# An antibody Fv against a YetF domain

A lysine projects from a helix of the target, a YetF domain-containing protein from Bacillota, and meets both chains of an antibody Fv. Its long hydrocarbon stem offers a packing surface, and its charged tip a partner for acids.

Target sequence: MNIPTSTFTYLPSEIISDGKIVKKNLIELNLTEKWVHDELKKHGIQTMQEVFYAEIQKDGSLFINK

Starting Fv: VH: EVQLVESGGGLIQPGGSLRLSCAASGLDFDDSYMHWVRQAPGKGLEWVSVLWGNGEKYYADSVKGRFTISRNNSKNTLYLQMNSLRAEDTAIYYCAREFDFRLDSWGQGTLVTVSS VL: DIQMTQSPSSVSASVGDRVTITCRASQGIDKFLAWYQQKPGKAPQLLIYAASNLESGVPPRFSGSGSGTDFTLTITSLQPEDFASYYCQQDYDSDSLTFGGGTKVEIK

A model of the two together, with the target as the first chain:
Amino acid sequence: MNIPTSTFTYLPSEIISDGKIVKKNLIELNLTEKWVHDELKKHGIQTMQEVFYAEIQKDGSLFINK
Amino acid sequence: EVQLVESGGGLIQPGGSLRLSCAASGLDFDDSYMHWVRQAPGKGLEWVSVLWGNGEKYYADSVKGRFTISRNNSKNTLYLQMNSLRAEDTAIYYCAREFDFRLDSWGQGTLVTVSS
Amino acid sequence: DIQMTQSPSSVSASVGDRVTITCRASQGIDKFLAWYQQKPGKAPQLLIYAASNLESGVPPRFSGSGSGTDFTLTITSLQPEDFASYYCQQDYDSDSLTFGGGTKVEIK
Repeated sequence: MNIPTSTFTYLPSEIISDGKIVKKNLIELNLTEKWVHDELKKHGIQTMQEVFYAEIQKDGSLFINK
Repeated sequence: EVQLVESGGGLIQPGGSLRLSCAASGLDFDDSYMHWVRQAPGKGLEWVSVLWGNGEKYYADSVKGRFTISRNNSKNTLYLQMNSLRAEDTAIYYCAREFDFRLDSWGQGTLVTVSS
Repeated sequence: DIQMTQSPSSVSASVGDRVTITCRASQGIDKFLAWYQQKPGKAPQLLIYAASNLESGVPPRFSGSGSGTDFTLTITSLQPEDFASYYCQQDYDSDSLTFGGGTKVEIK
């Protein structure tokens, strides 16, 4: 499932900060916590705590900085 | 320290209903994903359901349409409403907390026996 | 659902023995596998997460390995408190967890 690109101008991009999901941003982006967990697992992320920062990109993909 | 205490188990006839409770302390339901896992006597573990912090709910196929997971945040309590119970639902029911992709805390379990 | 096939179903061993338990997934699950120990009459306890990481407080005689479909739990010097049942569990599928059938480790 990809984020609609037409809404990026006014929406937050930060998904994970210091190993924790930024829940209010998920709500604004109409994303689920299940989606975030599934995306992290697709990237081989084994624990939430190893993610320093993650953001949603314009193409709807997740950028992860460990 | 996370502590989980299940209650509400007992003997019920097939077709009956029962509500299990899991009193939690040392955790925030918004930051935790809560599971029910059951174990039939002498058998292995079977996952039943999960409730995510944002309210998303998922169920094993064997219980879909019959069981409902829910919570009351002000009481810090997780629930499992079990309807249309069958003999094969006989088990010890555990609640468990998922943190960081693993079930790291478990309650002691509560026994549900479904028998005529 | 991802099926987890665990073997053996039971093993008889003596204190000091090396015990190896295997778990196989019906599809690739990367390293999203956990191991639990359950003593008689008790709730399960997490031993290993992400295939190879020891949970805090778990003795170093326990180790896990594997990725993809084939996983192993090893106890390098069995102790009296290790006579228990062991379960693997996949967490690759976030909305449909499954456990292996279990391995009972019994005193010889």

The structures here are predicted, and each effect on binding is a computed judgment of the modelled interface, not a measurement. Numbering runs sequentially along each chain, rather than following an antibody scheme. Binder residues are marked VH or VL. Each mutant is made from, and compared with, the best design so far, called the incumbent.

## 1. VH Phe101

Swapping VH phenylalanine 101 to valine is predicted to impair binding. The phenylalanine, in CDR-H3, rests against target His37, Leu40, Lys41, Gln46, Thr47 and Met48, where a helix meets a loop. The mutant cannot be placed reliably on the target. Valine is probably too short to span this patch.

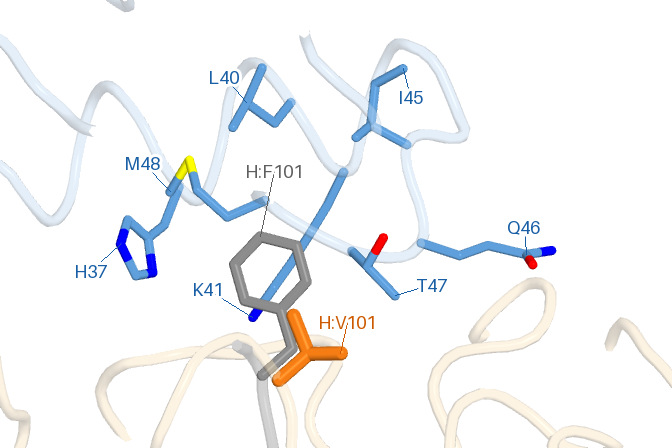
VH phenylalanine 101 to valine, overlaid on the earlier pose near target His37, Leu40 and Lys41, with the old side chain gray, the new orange and the target blue. Dashes in these pictures mark polar contacts in a single prediction; the discussion ignores those that don't recur across predictions.

## 2. VH Tyr33 and Phe99

With VH tyrosine 33 to arginine and VH phenylalanine 99 to leucine, predicted affinity decreases. Tyr33, in CDR-H1, lies against target Glu33 and His37 and hydrogen-bonds to both, while Phe99 only grazes target Gln49. No dependable pose emerges. Losing the tyrosine is the likelier cause, though the swaps are not separated.

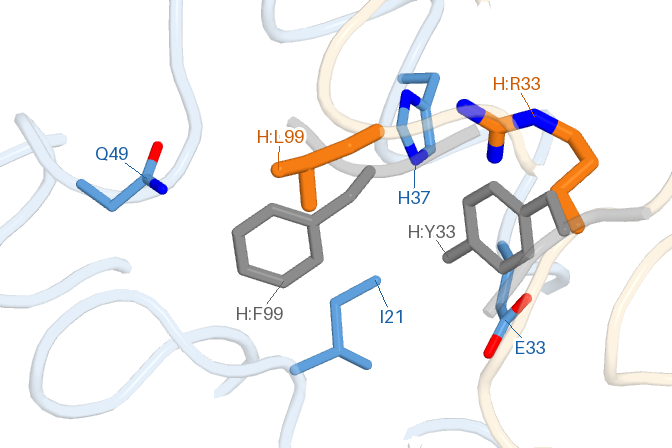
VH tyrosine 33 to arginine and phenylalanine 99 to leucine, with target Glu33, His37 and Gln49.

## 3. VH Phe99, Phe101 and VL Phe32

Combining VH phenylalanine 99 to tyrosine, VH phenylalanine 101 to asparagine and VL phenylalanine 32 to leucine is computed to be unfavorable. VL Phe32 covers target Lys41 and Ile45, so this mutant removes rings from both chains around the same lysine. Its placement is uncertain, plausibly because too much nonpolar packing is lost.

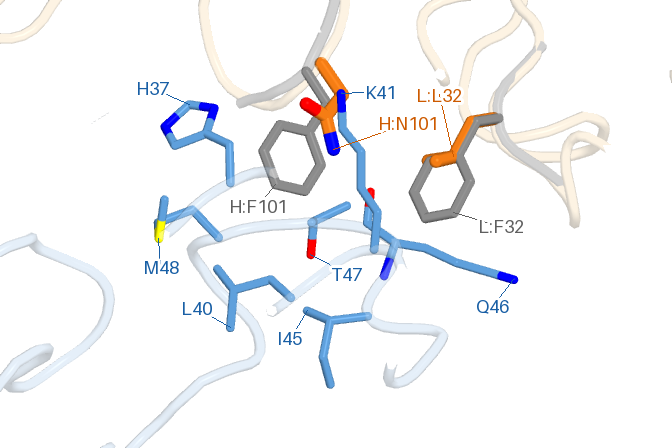
VH phenylalanine 101 to asparagine and VL phenylalanine 32 to leucine, overlaid on the earlier pose beside target Lys41 and Ile45.

## 4. VH Tyr33, Asp100 and Phe101

Three VH swaps, tyrosine 33 to lysine, aspartate 100 to asparagine and phenylalanine 101 to arginine, are together predicted to impair binding. Asp100 hydrogen-bonds to the backbone of target Met48 and Gln49, and asparagine is less suited to accepting such bonds. The added positive charges may also clash with a lysine-rich site. No credible complex is found to distinguish these possibilities.

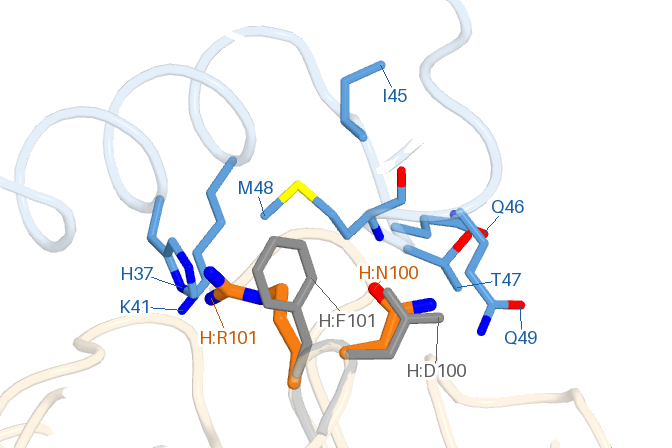
VH phenylalanine 101 to arginine and aspartate 100 to asparagine, overlaid on the earlier pose near target Lys41, Met48 and Gln49.

## 5. VH Phe101 and VL Lys31

Predicted affinity decreases with VH phenylalanine 101 to isoleucine and VL lysine 31 to leucine. Both original residues touch target Gln46, and the mutant's pose is unresolved. Isoleucine is hydrophobic, but like valine it branches close to the backbone, which may limit its fit. The VL swap could also contribute.

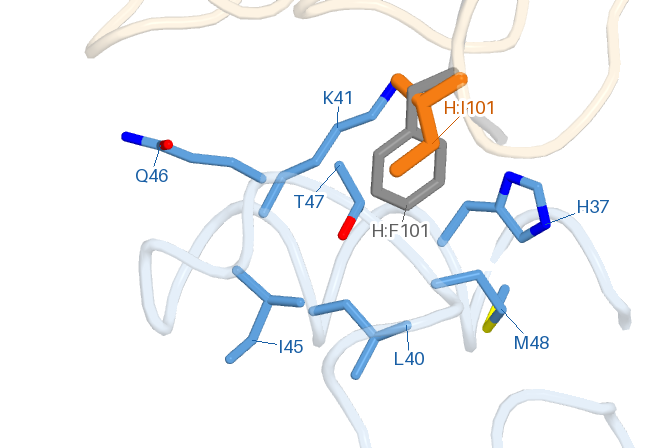
VH phenylalanine 101 to isoleucine, overlaid on the earlier pose near target Leu40 and Gln46.

## 6. VH Tyr33 and Phe101

VH tyrosine 33 to phenylalanine, paired with VH phenylalanine 101 to tyrosine, is computed to be unfavorable. Both rings remain, yet the complex becomes uncertain. Position 33 loses the hydroxyl available to target Glu33 and His37, while position 101 gains one that may be awkward to bury near target Leu40. Either could account for the result.

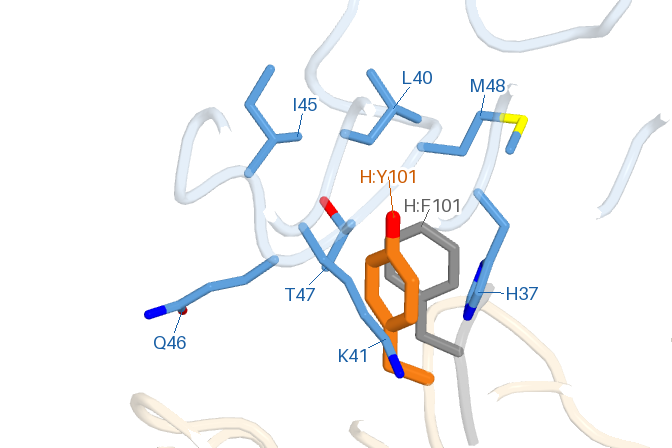
VH phenylalanine 101 to tyrosine, with target His37, Leu40 and Met48.

## 7. VH Glu56, Tyr58 and Asp100

The mutant carrying VH glutamate 56 to tyrosine, tyrosine 58 to phenylalanine and aspartate 100 to alanine is predicted to bind less well. Glu56 and Tyr58, in CDR-H2, rest on target Thr32 and Lys34 respectively. No trustworthy pose is obtained. Alanine cannot make side-chain hydrogen bonds to the target backbone, which makes it a suspect, but not an isolated cause.

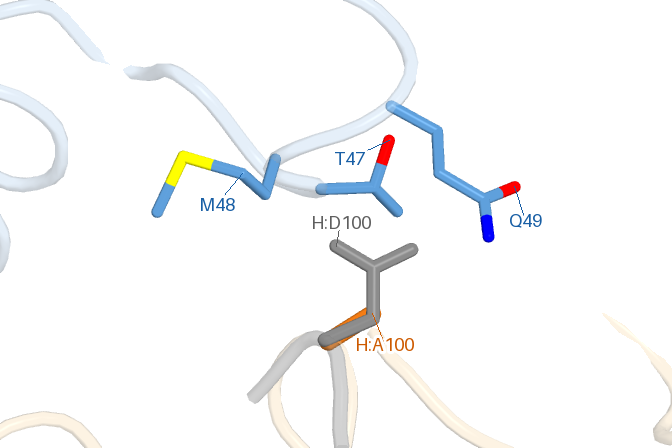
VH aspartate 100 to alanine, overlaid on the earlier pose beside target Thr47, Met48 and Gln49.

## 8. VH Phe101

On its own, VH phenylalanine 101 to histidine is predicted to impair binding. Histidine keeps a flat ring, but a smaller and more polar one, and the Fv no longer settles convincingly on the target. The patch around target Leu40 appears to need nonpolar surface more than ring shape.

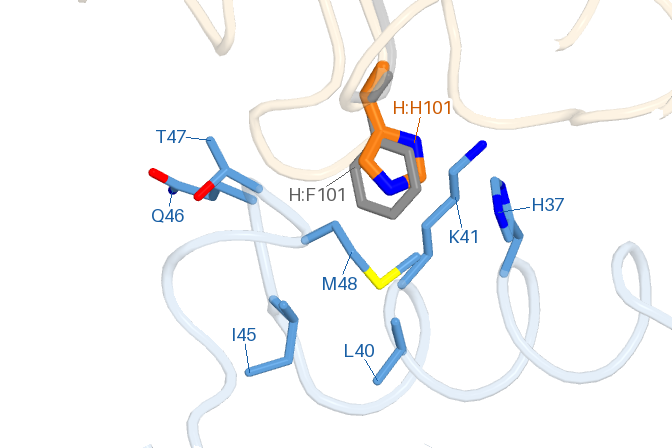
VH phenylalanine 101 to histidine, overlaid on the earlier pose near target His37, Leu40 and Lys41.

## 9. VH Gly53 and VL Asp91

When VH glycine 53 to alanine accompanies VL aspartate 91 to lysine, predicted affinity decreases. Gly53 only brushes target Glu33, whereas Asp91, in CDR-L3, holds target Lys41 through a salt bridge and a backbone hydrogen bond. The mutant lacks a reliable pose, most likely because the charge reversal sets lysine against lysine.

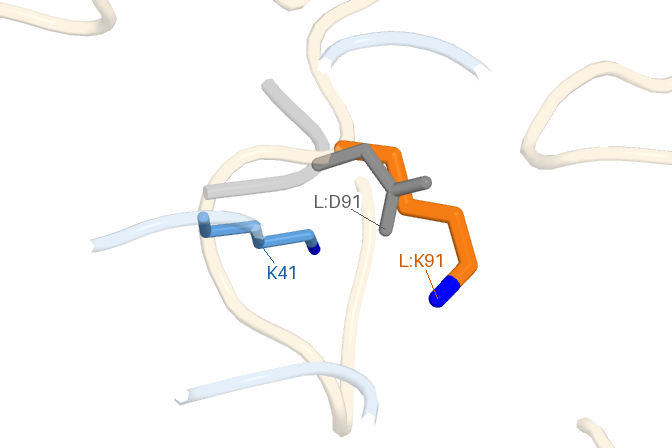
VL aspartate 91 to lysine, with target Lys41.

## 10. VH Glu56, Tyr58 and Phe101

Changing VH glutamate 56 to aspartate, tyrosine 58 to glutamate and phenylalanine 101 to aspartate is computed to be unfavorable. Acids might seem to suit nearby target Lys34 and Lys41, but no well-defined complex results. A short, charged group replacing the phenylalanine's broad packing surface is a plausible cause. The starting design remains the incumbent.

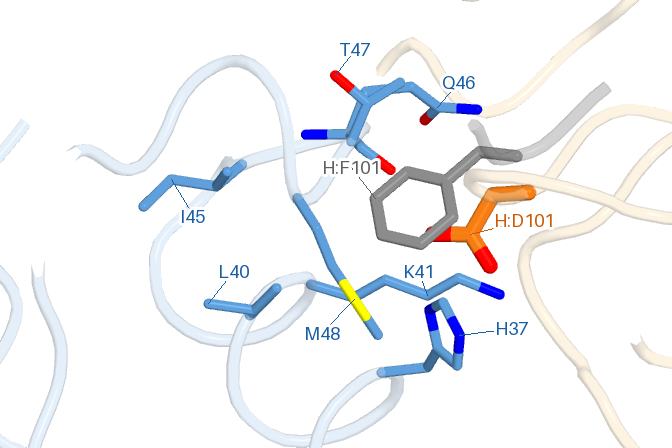
VH phenylalanine 101 to aspartate, with target Leu40, Lys41 and Met48.

## 11. VH Tyr58

VH tyrosine 58 to glutamine is predicted to improve binding. The tyrosine leans on target Lys34; glutamine only skims it, and VH Glu56 now packs there. Elsewhere, VH Trp52 loses its packing on target Glu33, VH Asp100 its packing on target Gln49, and VL Ser94 its hydrogen bond to target Lys41. These contacts do not readily explain the gain. The mutant becomes the incumbent.

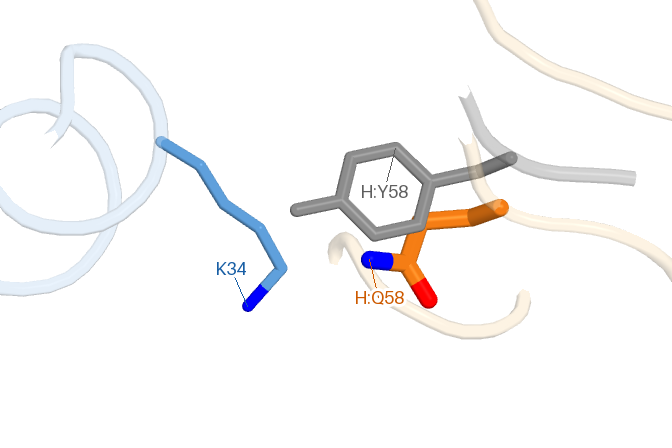
VH tyrosine 58 to glutamine, with target Lys34.

## 12. VH Glu98 and Phe99

Together, VH glutamate 98 to isoleucine and VH phenylalanine 99 to tyrosine are predicted to impair binding. Tyr99 gains a hydrogen bond to target Gln49, but Ile98 gives up the glutamate's faint contact with target His37. Among other shifts, VH Tyr33 loses its hydrogen bond to that histidine, and VL Phe32 leaves target Ile45. Weaker polar support around the histidine may outweigh the new bond.

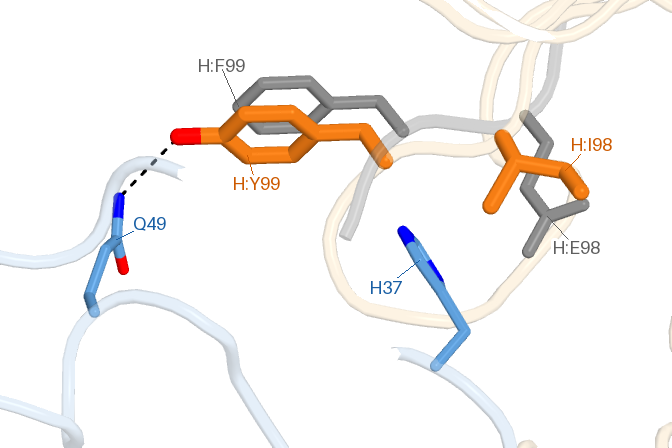
VH glutamate 98 to isoleucine and phenylalanine 99 to tyrosine, with target His37 and Gln49.

## 13. VH Asp100

Predicted affinity decreases with VH aspartate 100 to threonine alone. In the incumbent, the aspartate packs against target Thr47 and Met48 and hydrogen-bonds to the Met48 backbone. With threonine, the binding arrangement is in doubt. A carboxylate is a strong acceptor for backbone amides, and a short hydroxyl side chain probably cannot replace it.

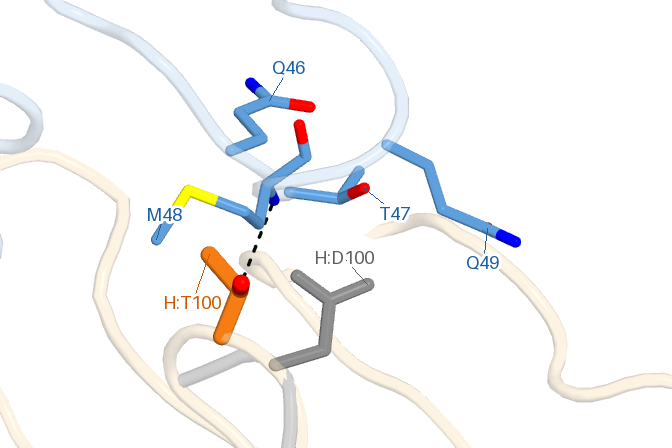
VH aspartate 100 to threonine, with target Thr47, Met48 and Gln49.

## 14. VH Asn54

VH asparagine 54 to aspartate is predicted to improve binding greatly. The asparagine makes only glancing contact with target Thr32 and Glu33. Aspartate packs against Glu33 and forms hydrogen bonds involving the backbone of each partner. These bonds near the start of the target helix seem to outweigh the closeness of like charges.

The surroundings shift too. VH Glu98 gains a hydrogen bond to target His37 as VH Tyr33 loses hold of it, and VH Asp31 moves its salt bridge from target Lys23 to Lys20. This mutant takes over as incumbent.

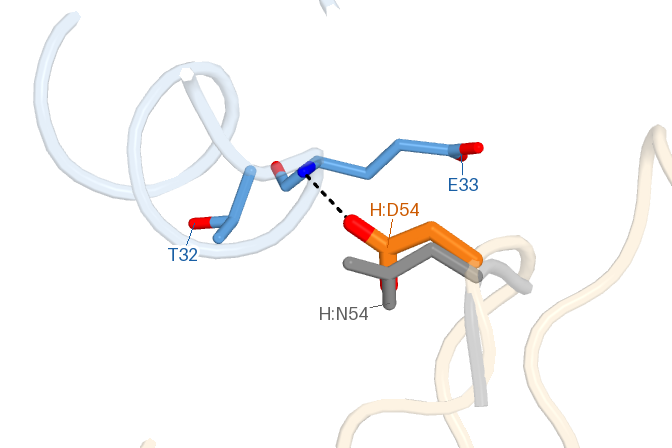
VH asparagine 54 to aspartate, with target Thr32 and Glu33.

## 15. VH Gly53 and VL Asp30

Pairing VH glycine 53 to alanine with VL aspartate 30 to lysine is computed to be favorable. Alanine, like glycine, hardly contacts target Lys23 and Glu33. In CDR-L1, the aspartate only grazes target Lys41, but the lysine hydrogen-bonds to the backbone of target Lys41 and Lys42. Carbonyls exposed at a helix end suit a positive donor, so this is the likelier source of the gain, although it is not tested alone.

VH Tyr33 also recovers its bond to target His37, while VH Asp30 and Asp54 each lose a backbone hydrogen bond. Both swaps are carried forward.

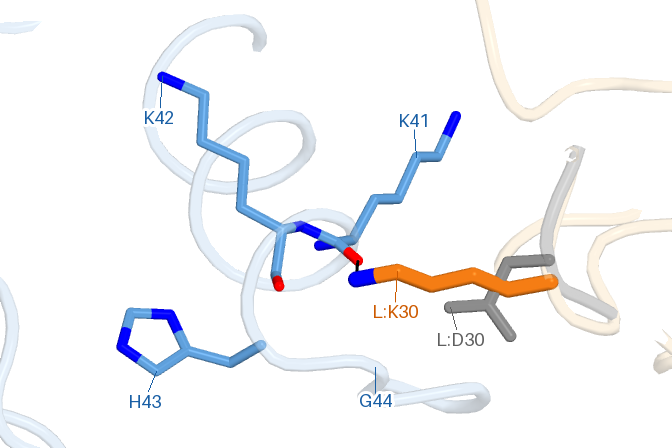
VL aspartate 30 to lysine, with target Lys41, Lys42, His43 and Gly44.

## 16. VH Phe29, Phe101 and VL Ser94

With VH phenylalanine 29 to glycine, VH phenylalanine 101 to methionine and VL serine 94 to threonine, predicted affinity increases. Methionine keeps the packing on target Leu40, Gln46 and Thr47 and trades His37 for Lys41. Long, flexible and nonpolar, it may fit where shorter or more polar replacements seemingly do not. Threonine retains serine's hydrogen bond to target Asp38, adds one to target Lys34 and packs against Lys41.

Position 29 makes no lasting target contact before or after, though neighboring VH Asp30 now engages target Lys23. The credit cannot be divided, and all three swaps enter the incumbent.

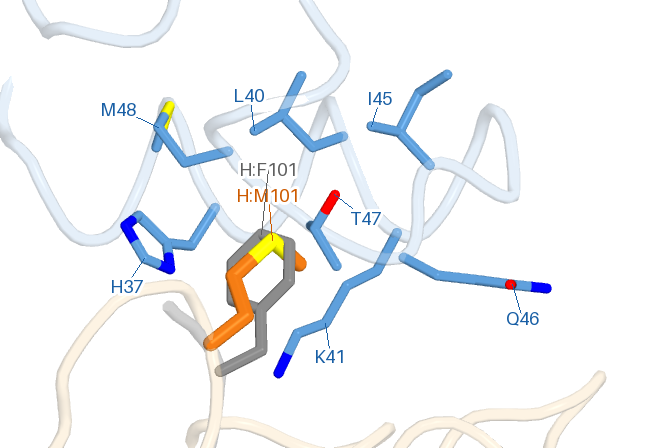
VH phenylalanine 101 to methionine, with target His37, Leu40, Lys41, Gln46 and Thr47.

## 17. VH Asp54, Asp100 and VL Tyr49

VH aspartate 54 to serine, VH aspartate 100 to tyrosine and VL tyrosine 49 to glutamine are together predicted to impair binding severely. The swaps remove the carboxylates that bond to the target backbone at Glu33 and at Met48 and Gln49, along with a framework ring resting on target Thr47. No convincing pose survives, probably because separate anchors are disturbed at once.

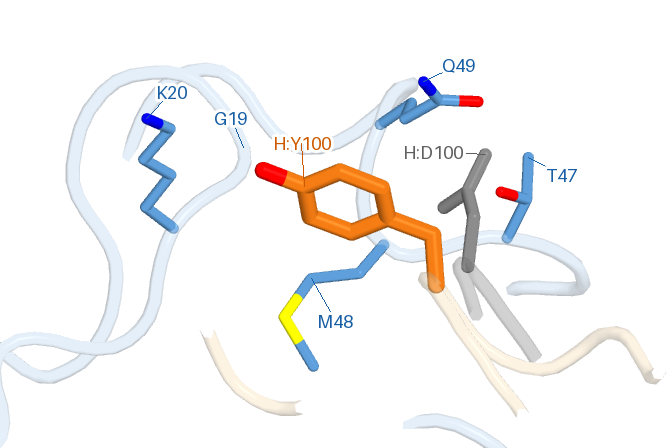
VH aspartate 100 to tyrosine, with target Thr47, Met48 and Gln49.

## The resulting design

Mutant 16 is the best overall, with a confidently modelled interface and predicted binding far better than the start. It carries VH Gly29, Ala53, Asp54, Gln58 and Met101, and VL Lys30 and Thr94.

Final Fv: VH: EVQLVESGGGLIQPGGSLRLSCAASGLDGDDSYMHWVRQAPGKGLEWVSVLWADGEKQYADSVKGRFTISRNNSKNTLYLQMNSLRAEDTAIYYCAREFDMRLDSWGQGTLVTVSS VL: DIQMTQSPSSVSASVGDRVTITCRASQGIKKFLAWYQQKPGKAPQLLIYAASNLESGVPPRFSGSGSGTDFTLTITSLQPEDFASYYCQQDYDTDSLTFGGGTKVEIK

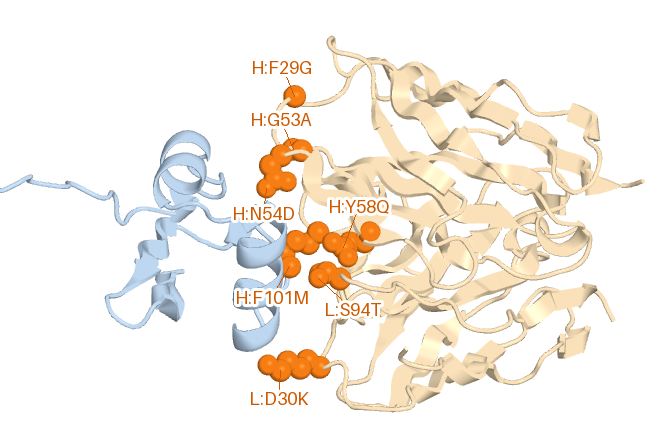
The final complex, with the target pale blue, the binder pale orange and side chains that differ from the start as orange spheres.

## What this target wants from a binder

The predictions favor a sizeable nonpolar side chain at VH 101, phenylalanine or methionine, against target Leu40, Lys41 and the adjoining loop. Around target Lys41 they favor an acid at VL 91 for the charged tip, with VL Phe32 and Thr94 packing alongside.

They also favor partners for the target's backbone: aspartate at VH 54 for Glu33, aspartate at VH 100 for Met48 and Gln49, and probably lysine at VL 30 for Lys41 and Lys42. VH Tyr33 and Trp52 cover the helix face around target Glu33 and His37, and glutamine is preferred to tyrosine at VH 58.

The predictions argue against short, beta-branched or polar residues at VH 101 and against giving up the carboxylate at VH 100. Less directly, since these swaps are seen only in combination, they disfavor replacing VH Tyr33 or placing a positive charge at VL 91.